Client: The target is an archaeal archease: MSYEYLDHVADVEFKARGHTLKDLFFSAADALNDTIRGEIVILETTEKNLSVVGKNLEELLHNFLEEFLYLLDADNFLVSKITEFEIDEELKTINAKIVGDDAKNYVFTNDVKAITYNEMFVRKEGVGWACQVVLDV
The starting design is an 86-residue minibinder: SLEARIEEFEEFLRNLPDKVSPAQRAEAERRAEQVLAFVDEHRGEGVAAQLRAFRAFVARHEREFSELPVLQRGLNHFEHRLLLAQ

A model of the two together, with the target as the first chain:
């Protein structure tokens, strides 16, 4: 008789809030990046431009967050912060500048595999905005 | 430009085997070659035609490509880059 334990995929869910759509998207980006790298301080040696579009605000948020995962995969780029950010609610577009550093200079344990649409929303809430995102880790 | 976006994607694909686990490296090489062949086949077409062909291509291979999350993210990114080029 034998058995073995199998690995299970863990999910991380966050809710974010902001007074404006910009504030909301910044809060969501912070939640994602904190999930990836925790409290590690990232140097700001490199600047990159980021442009995304979506059909609606949920897709726009998804595509925006996914760009951070793409940059880590493709360029080994670990984001410190967003330095410029323009969002157009009607056109559902974002143009931003971000700064960060080569991920090889850091050690972190979390791996975000996907930004899921599971239970995702972006909606007005009171005088501001709220969103909910489930990350596949 | 469209050509610059294609070149960025090709570089991503060439580096894909180095971005996955050792266990997945051989599969990543095969999938990268497969996608590079698609890109080469449709080079020179207008952005709308390339986007339509790319979406169909990815859909046909969805199960295979989804087994490599890094590749899937690159495919999504390139689709987005084509959309922005229209």
């Amino acid at each position: 008789m034998s058995y073995e334990y199998l690995d299970h995929v863990a999910d991380v869910e966050f809710k974010a809030r902001g007074h404006t759509l910009k504030d909301l998207f910044f809060s969501a980006a912070d939640a994602l990046n904190d999930t990836i790298r925790g409290e590690i301080v990232i140097l700001e040696t490199t600047e990159k431009n980021l442009s995304v579009v979506g059909k609606n605000l949920e897709e726009l948020l998804h595509n925006f967050l996914e760009e951070f995962l793409y940059l880590l995969d493709a360029d080994n780029f670990l984001v410190s912060k967003i330095t410029e950010f323009e969002i157009d609610e009607e056109l559902k577009t974002i143009n931003a500048k971000i700064v960060g550093d080569d991920a090889k200079n850091y050690v972190f344990t979390n791996d975000v595999k996907a930004i899921t649409y599971n239970e995702m929303f972006v909606r007005k809430e009171g005088v501001g905005w709220a969103c909910q995102v489930v990350l596949d880790v | 430009s469209l050509e610059a976006r294609i070149e960025e994607f090709e570089e991503f694909l060439r580096n894909l085997p180095d971005k996955v686990s050792p266990a997945q490296r051989a599969e990543a090489e095969r999938r990268a070659e497969q996608v590079l062949a698609f890109v080469d086949e449709h080079r020179g077409e207008g952005v709308a035609a390339q986007l339509r062909a790319f979406r169909a291509f990815v859909a046909r291979h969805e199960r295979e490509f989804s087994e490599l999350p890094v590749l899937q993210r690159g495919l999504n990114h390139f689709e987005h880059r084509l959309l922005l080029a229209q």
Where do they meet?

Consultant: The target offers a helical face, with N63, Y70 and the acidic E66, E67 and D73, flanked by strand residues S51 to V53 and K113. Binder helix 4 lies across it, while F12 from helix 1 rests on target Y70 and A74. All structures and outcomes here are computed predictions of binding, not measurements.

Client: What does the first step, K19E with V58R, do?

Consultant: It scores far above the start and becomes the running best. K19 only grazes the target around D73, and neither E19 nor R58, in helix 3, makes a lasting contact. Binder P17 and V20 now reach target D73 and K113 respectively, but the contacts don't show which mutation helps.

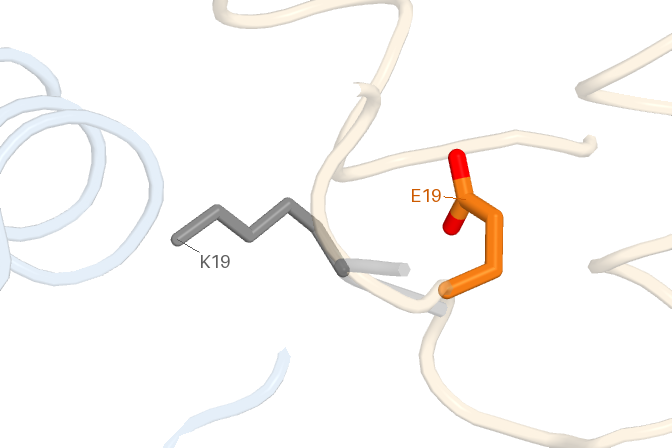
K19E, with the old side chain gray and the new orange; target residues, blue in other close-ups, are too distant to appear. These views use one predicted model apiece and draw its polar contacts as dashes; the text follows the consensus of the predictions, so the two can differ.

Client: And F12L, V70F, R73K and G74M together?

Consultant: They score far below the running best, with no reliable pose. Binder R73 normally forms a salt bridge with target D73 and a hydrogen bond to the target's K113 backbone. Lysine may not manage both, and methionine at binder 74 may crowd target Y70, but no mutation is isolated.

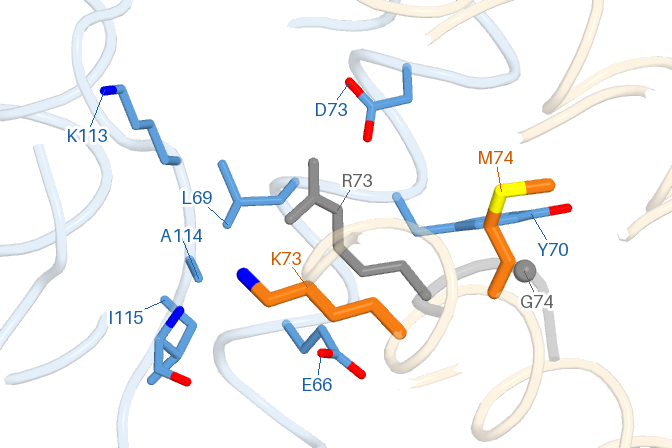
R73K and G74M with target E66, Y70, D73 and K113.

Client: How about P17N with H77Y?

Consultant: That pair falls far below the running best, and its placement is uncertain. Beforehand, P17 touches target D73, while H77 hydrogen-bonds to target E67 and leans on Y70. A longer tyrosine might not preserve that geometry, though losing the proline could also matter.

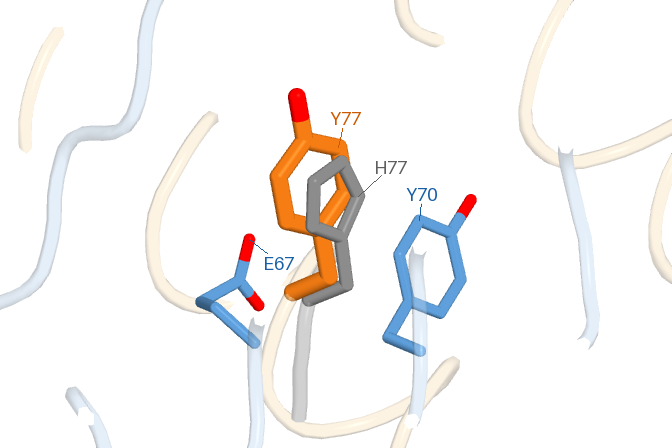
H77Y beside target E67 and Y70.

Client: What happens with N76E, H77F, H80D and R81E?

Consultant: The score is far below the running best, and no dependable pose emerges. The side chains that hydrogen-bond to target E66 and E67, binder N76 and H77, are both replaced. Helix 4 also gains three acids near an acidic surface, so repulsion is plausible.

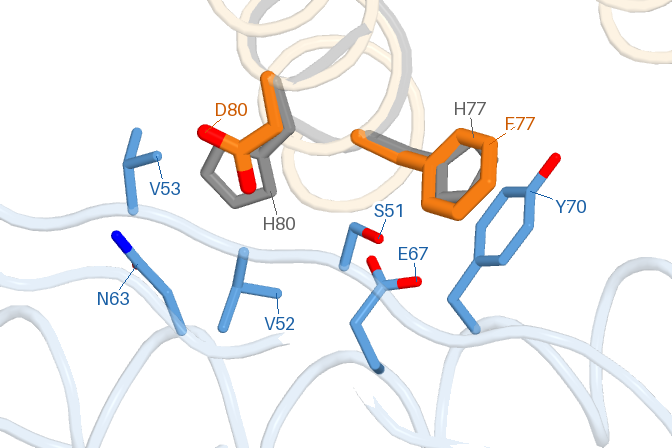
H77F and H80D with target V52, N63, E67 and Y70.

Client: And H77F with just L84I?

Consultant: This too scores far below, without a trustworthy pose. Phenylalanine keeps a ring but cannot make histidine's hydrogen bond to target E67. That may be the cause, although L84I also reshapes a side chain that rests on target S51.

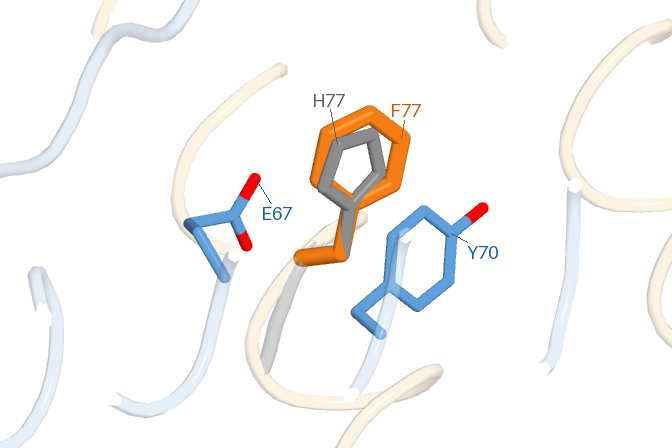
H77F next to target E67 and Y70.

Client: What about S21P, in a binder loop?

Consultant: It lands far below the running best. Neither serine nor proline holds a target contact, but binder V20 leaves target K113, and binder E19 comes against the like-charged target D73. Proline may redirect the loop into that unfavorable pairing.

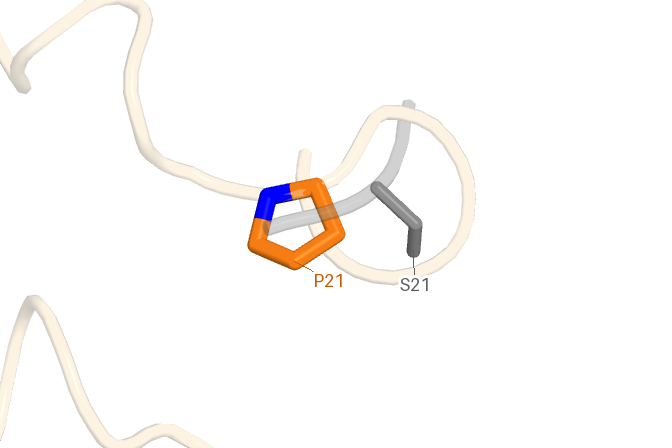
S21P, with no target residue near enough to draw.

Client: How does P69R fare in helix 4?

Consultant: It scores far below the running best. Where proline only brushes target K113, arginine lies against it and forms a salt bridge with target D111. However, binder V70 loses its packing with target D73, and binder R73 with target E66, which may outweigh the new bridge.

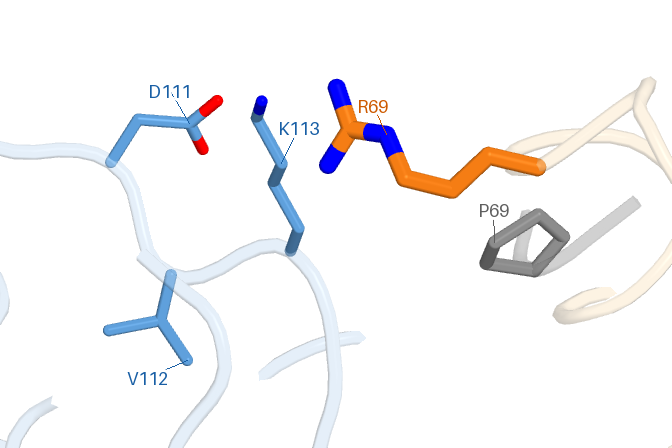
P69R with target D111, V112 and K113.

Client: And P69Y with R73H?

Consultant: Far below the running best again, with no clear placement. Histidine is shorter than arginine and mostly neutral, so it probably cannot link target D73 and the K113 backbone. The tyrosine's share is unknown.

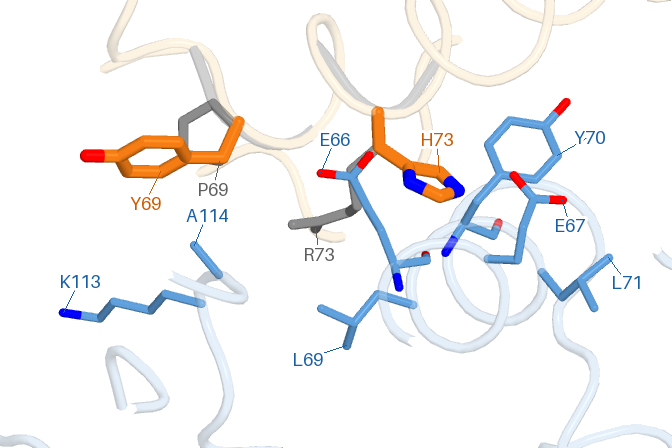
R73H and P69Y with target E66, L69, Y70 and K113.

Client: What comes of E19K, E67A, P69R and H80Q in the binder?

Consultant: Together they score above the running best, and all four carry forward. The restored K19 hydrogen-bonds to the target backbone at D73, R69 at K113, and Q80 at V53, whereas the outgoing H80 rests on target V52 and N63. Binder 67 makes no stable contact either way. The backbone bonds may explain the gain, but no single mutation earns the credit, and P69R alone has the opposite outcome.

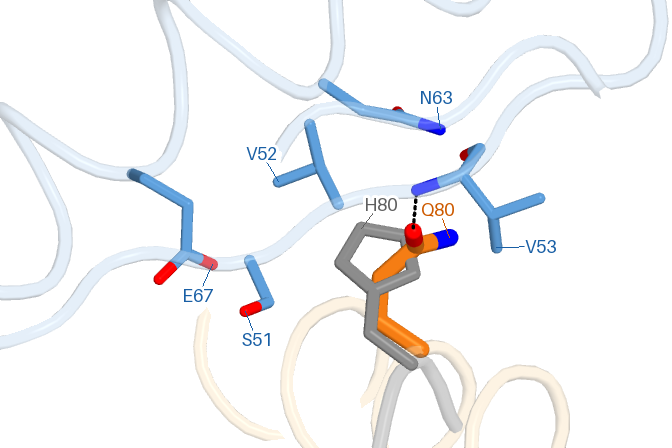
H80Q among target V52, V53 and N63.

Client: What does R81Y do to that design?

Consultant: It scores about level, so the running best stays. R81 hydrogen-bonds to the backbone of target S51, while tyrosine finds no lasting partner, suggesting that this bond is dispensable.

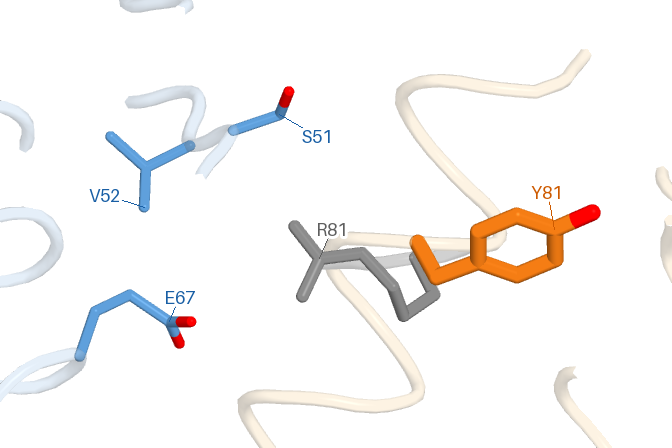
R81Y with target S51, V52 and E67.

Client: And Q80Y?

Consultant: The score drops far below the running best, and the pose becomes unreliable. Glutamine fits against target N63 while bonding to the V53 backbone, and a bulky ring probably cannot do the same.

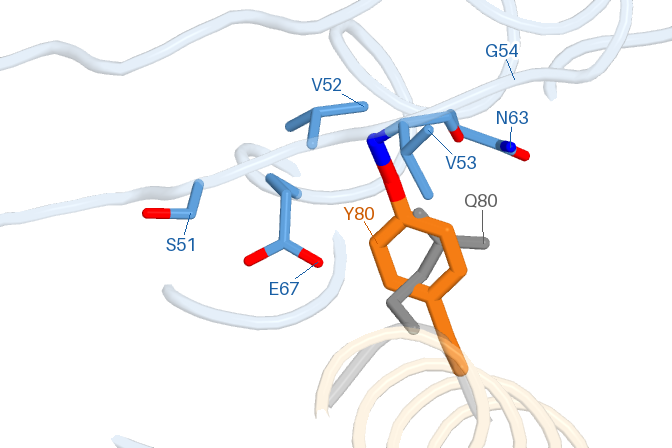
Q80Y near target V52, V53 and N63.

Client: How do L16F, E64D, H77R and Q80R turn out?

Consultant: They score far below the running best, with no convincing pose. Binder L16 and E64 have no regular target contacts to lose, whereas H77 and Q80 both make hydrogen bonds. The arginines are therefore the likelier culprits, though this step cannot establish that.

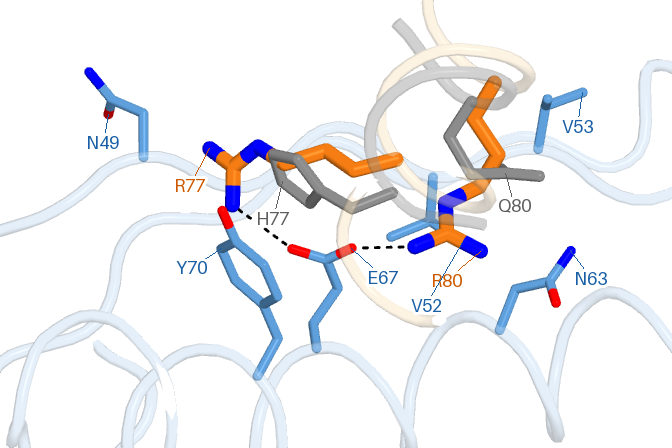
Q80R and H77R with target V53, N63, E67 and Y70.

Client: What about R69S with Q80R?

Consultant: That variant comes in far below the running best. S69 loses the backbone bond to target K113 and hardly reaches it. R80 trades the bond to target V53 for salt bridges with target E66 and E67. Either loss could matter.

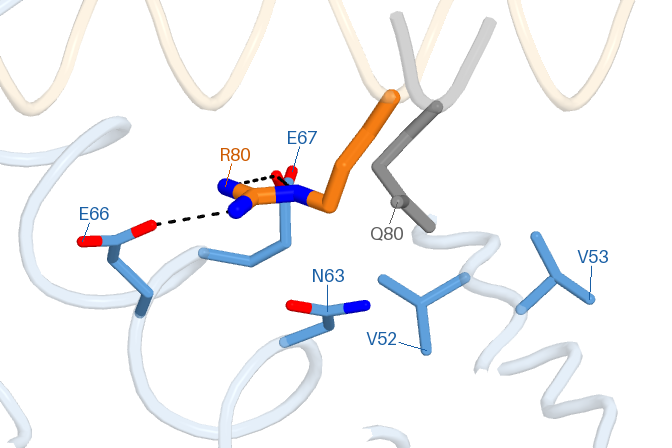
Q80R with target V53, N63, E66 and E67.

Client: And Q80R by itself?

Consultant: Even alone, it scores far below the running best. Arginine pairs with target E67, but the bond to target V53 disappears and binder K19 lets go of target D73. Complementary charge apparently does not replace glutamine's fit.

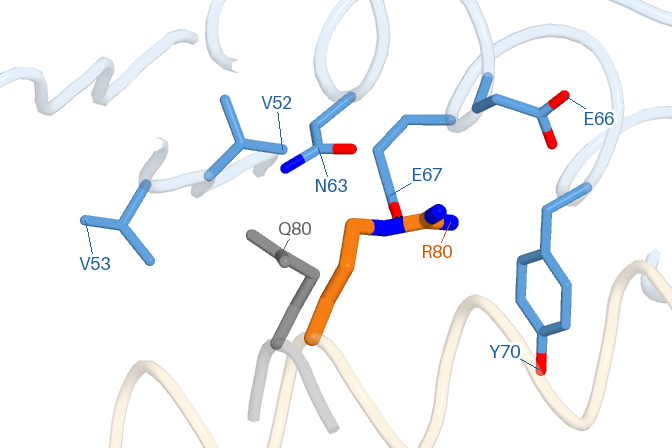
Q80R amid target V53, N63, E67 and Y70.

Client: What of Q80L with R81Y?

Consultant: The pair scores far below the running best. Leucine nestles against target V52 and V53, but its side chain cannot hydrogen-bond, and Y81 again gives up the bond to target S51. Since R81Y alone changes little, Q80L is the likely cause.

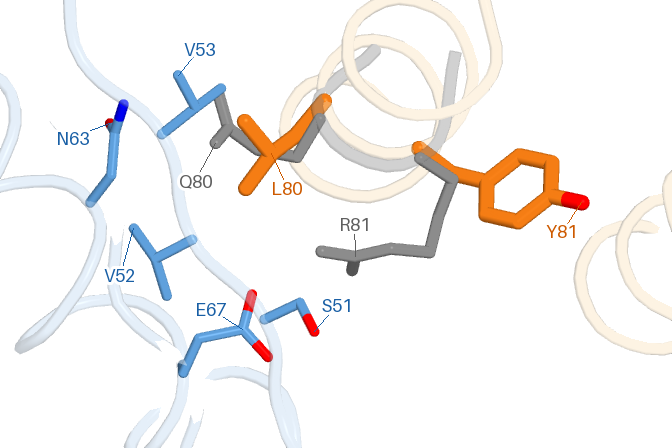
Q80L and R81Y with target S51, V52, V53 and N63.

Client: How does L83E do?

Consultant: It scores above the running best and is kept. Like leucine, glutamate lies against target V53. Binder Q80 adds contact with target V52, while binder R73 loses a salt bridge with target E66. These shifts don't clearly explain the gain.

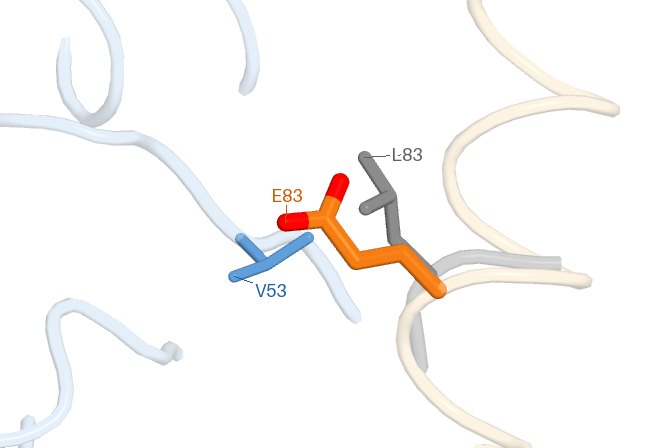
L83E beside target V53.

Client: Which design is best overall?

Consultant: That one, which scores far above the start and has a confidently predicted interface. It carries V58R, E67A, P69R, H80Q and L83E, with position 19 back to lysine: SLEARIEEFEEFLRNLPDKVSPAQRAEAERRAEQVLAFVDEHRGEGVAAQLRAFRAFRARHEREFSALRVLQRGLNHFEQRLELAQ

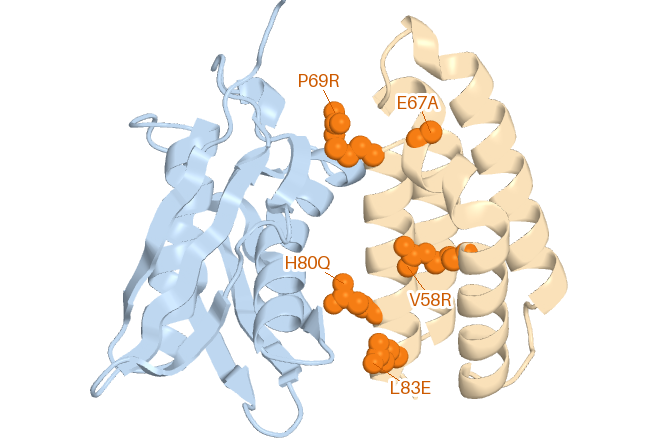
The final complex, with the target pale blue, the binder pale orange and side chains that differ from the start as orange spheres.

Client: So what does this target want from a binder?

Consultant: The predictions favor a helix with well-fitted polar side chains. Facing the target's acidic helix, binder R73 pairs with D73, N76 bonds to E66, and H77 bonds to E67 while resting on Y70. Every variant replacing R73 or H77 scores far lower, though always alongside other mutations.

Around that center, they favor hydrogen bonds to the target backbone, most clearly from glutamine at binder 80 to target V53. Binder K19 and R69 add such bonds, but are supported only in combination. Binder F12, V70 and L84 supply nonpolar packing, position 83 does better with glutamate than leucine, and 81 tolerates tyrosine.

They disfavor tyrosine, arginine and probably leucine at binder 80, proline at 21, and possibly clustered acids facing target E66 and E67. An extra salt bridge seems a poor trade when it displaces existing contacts.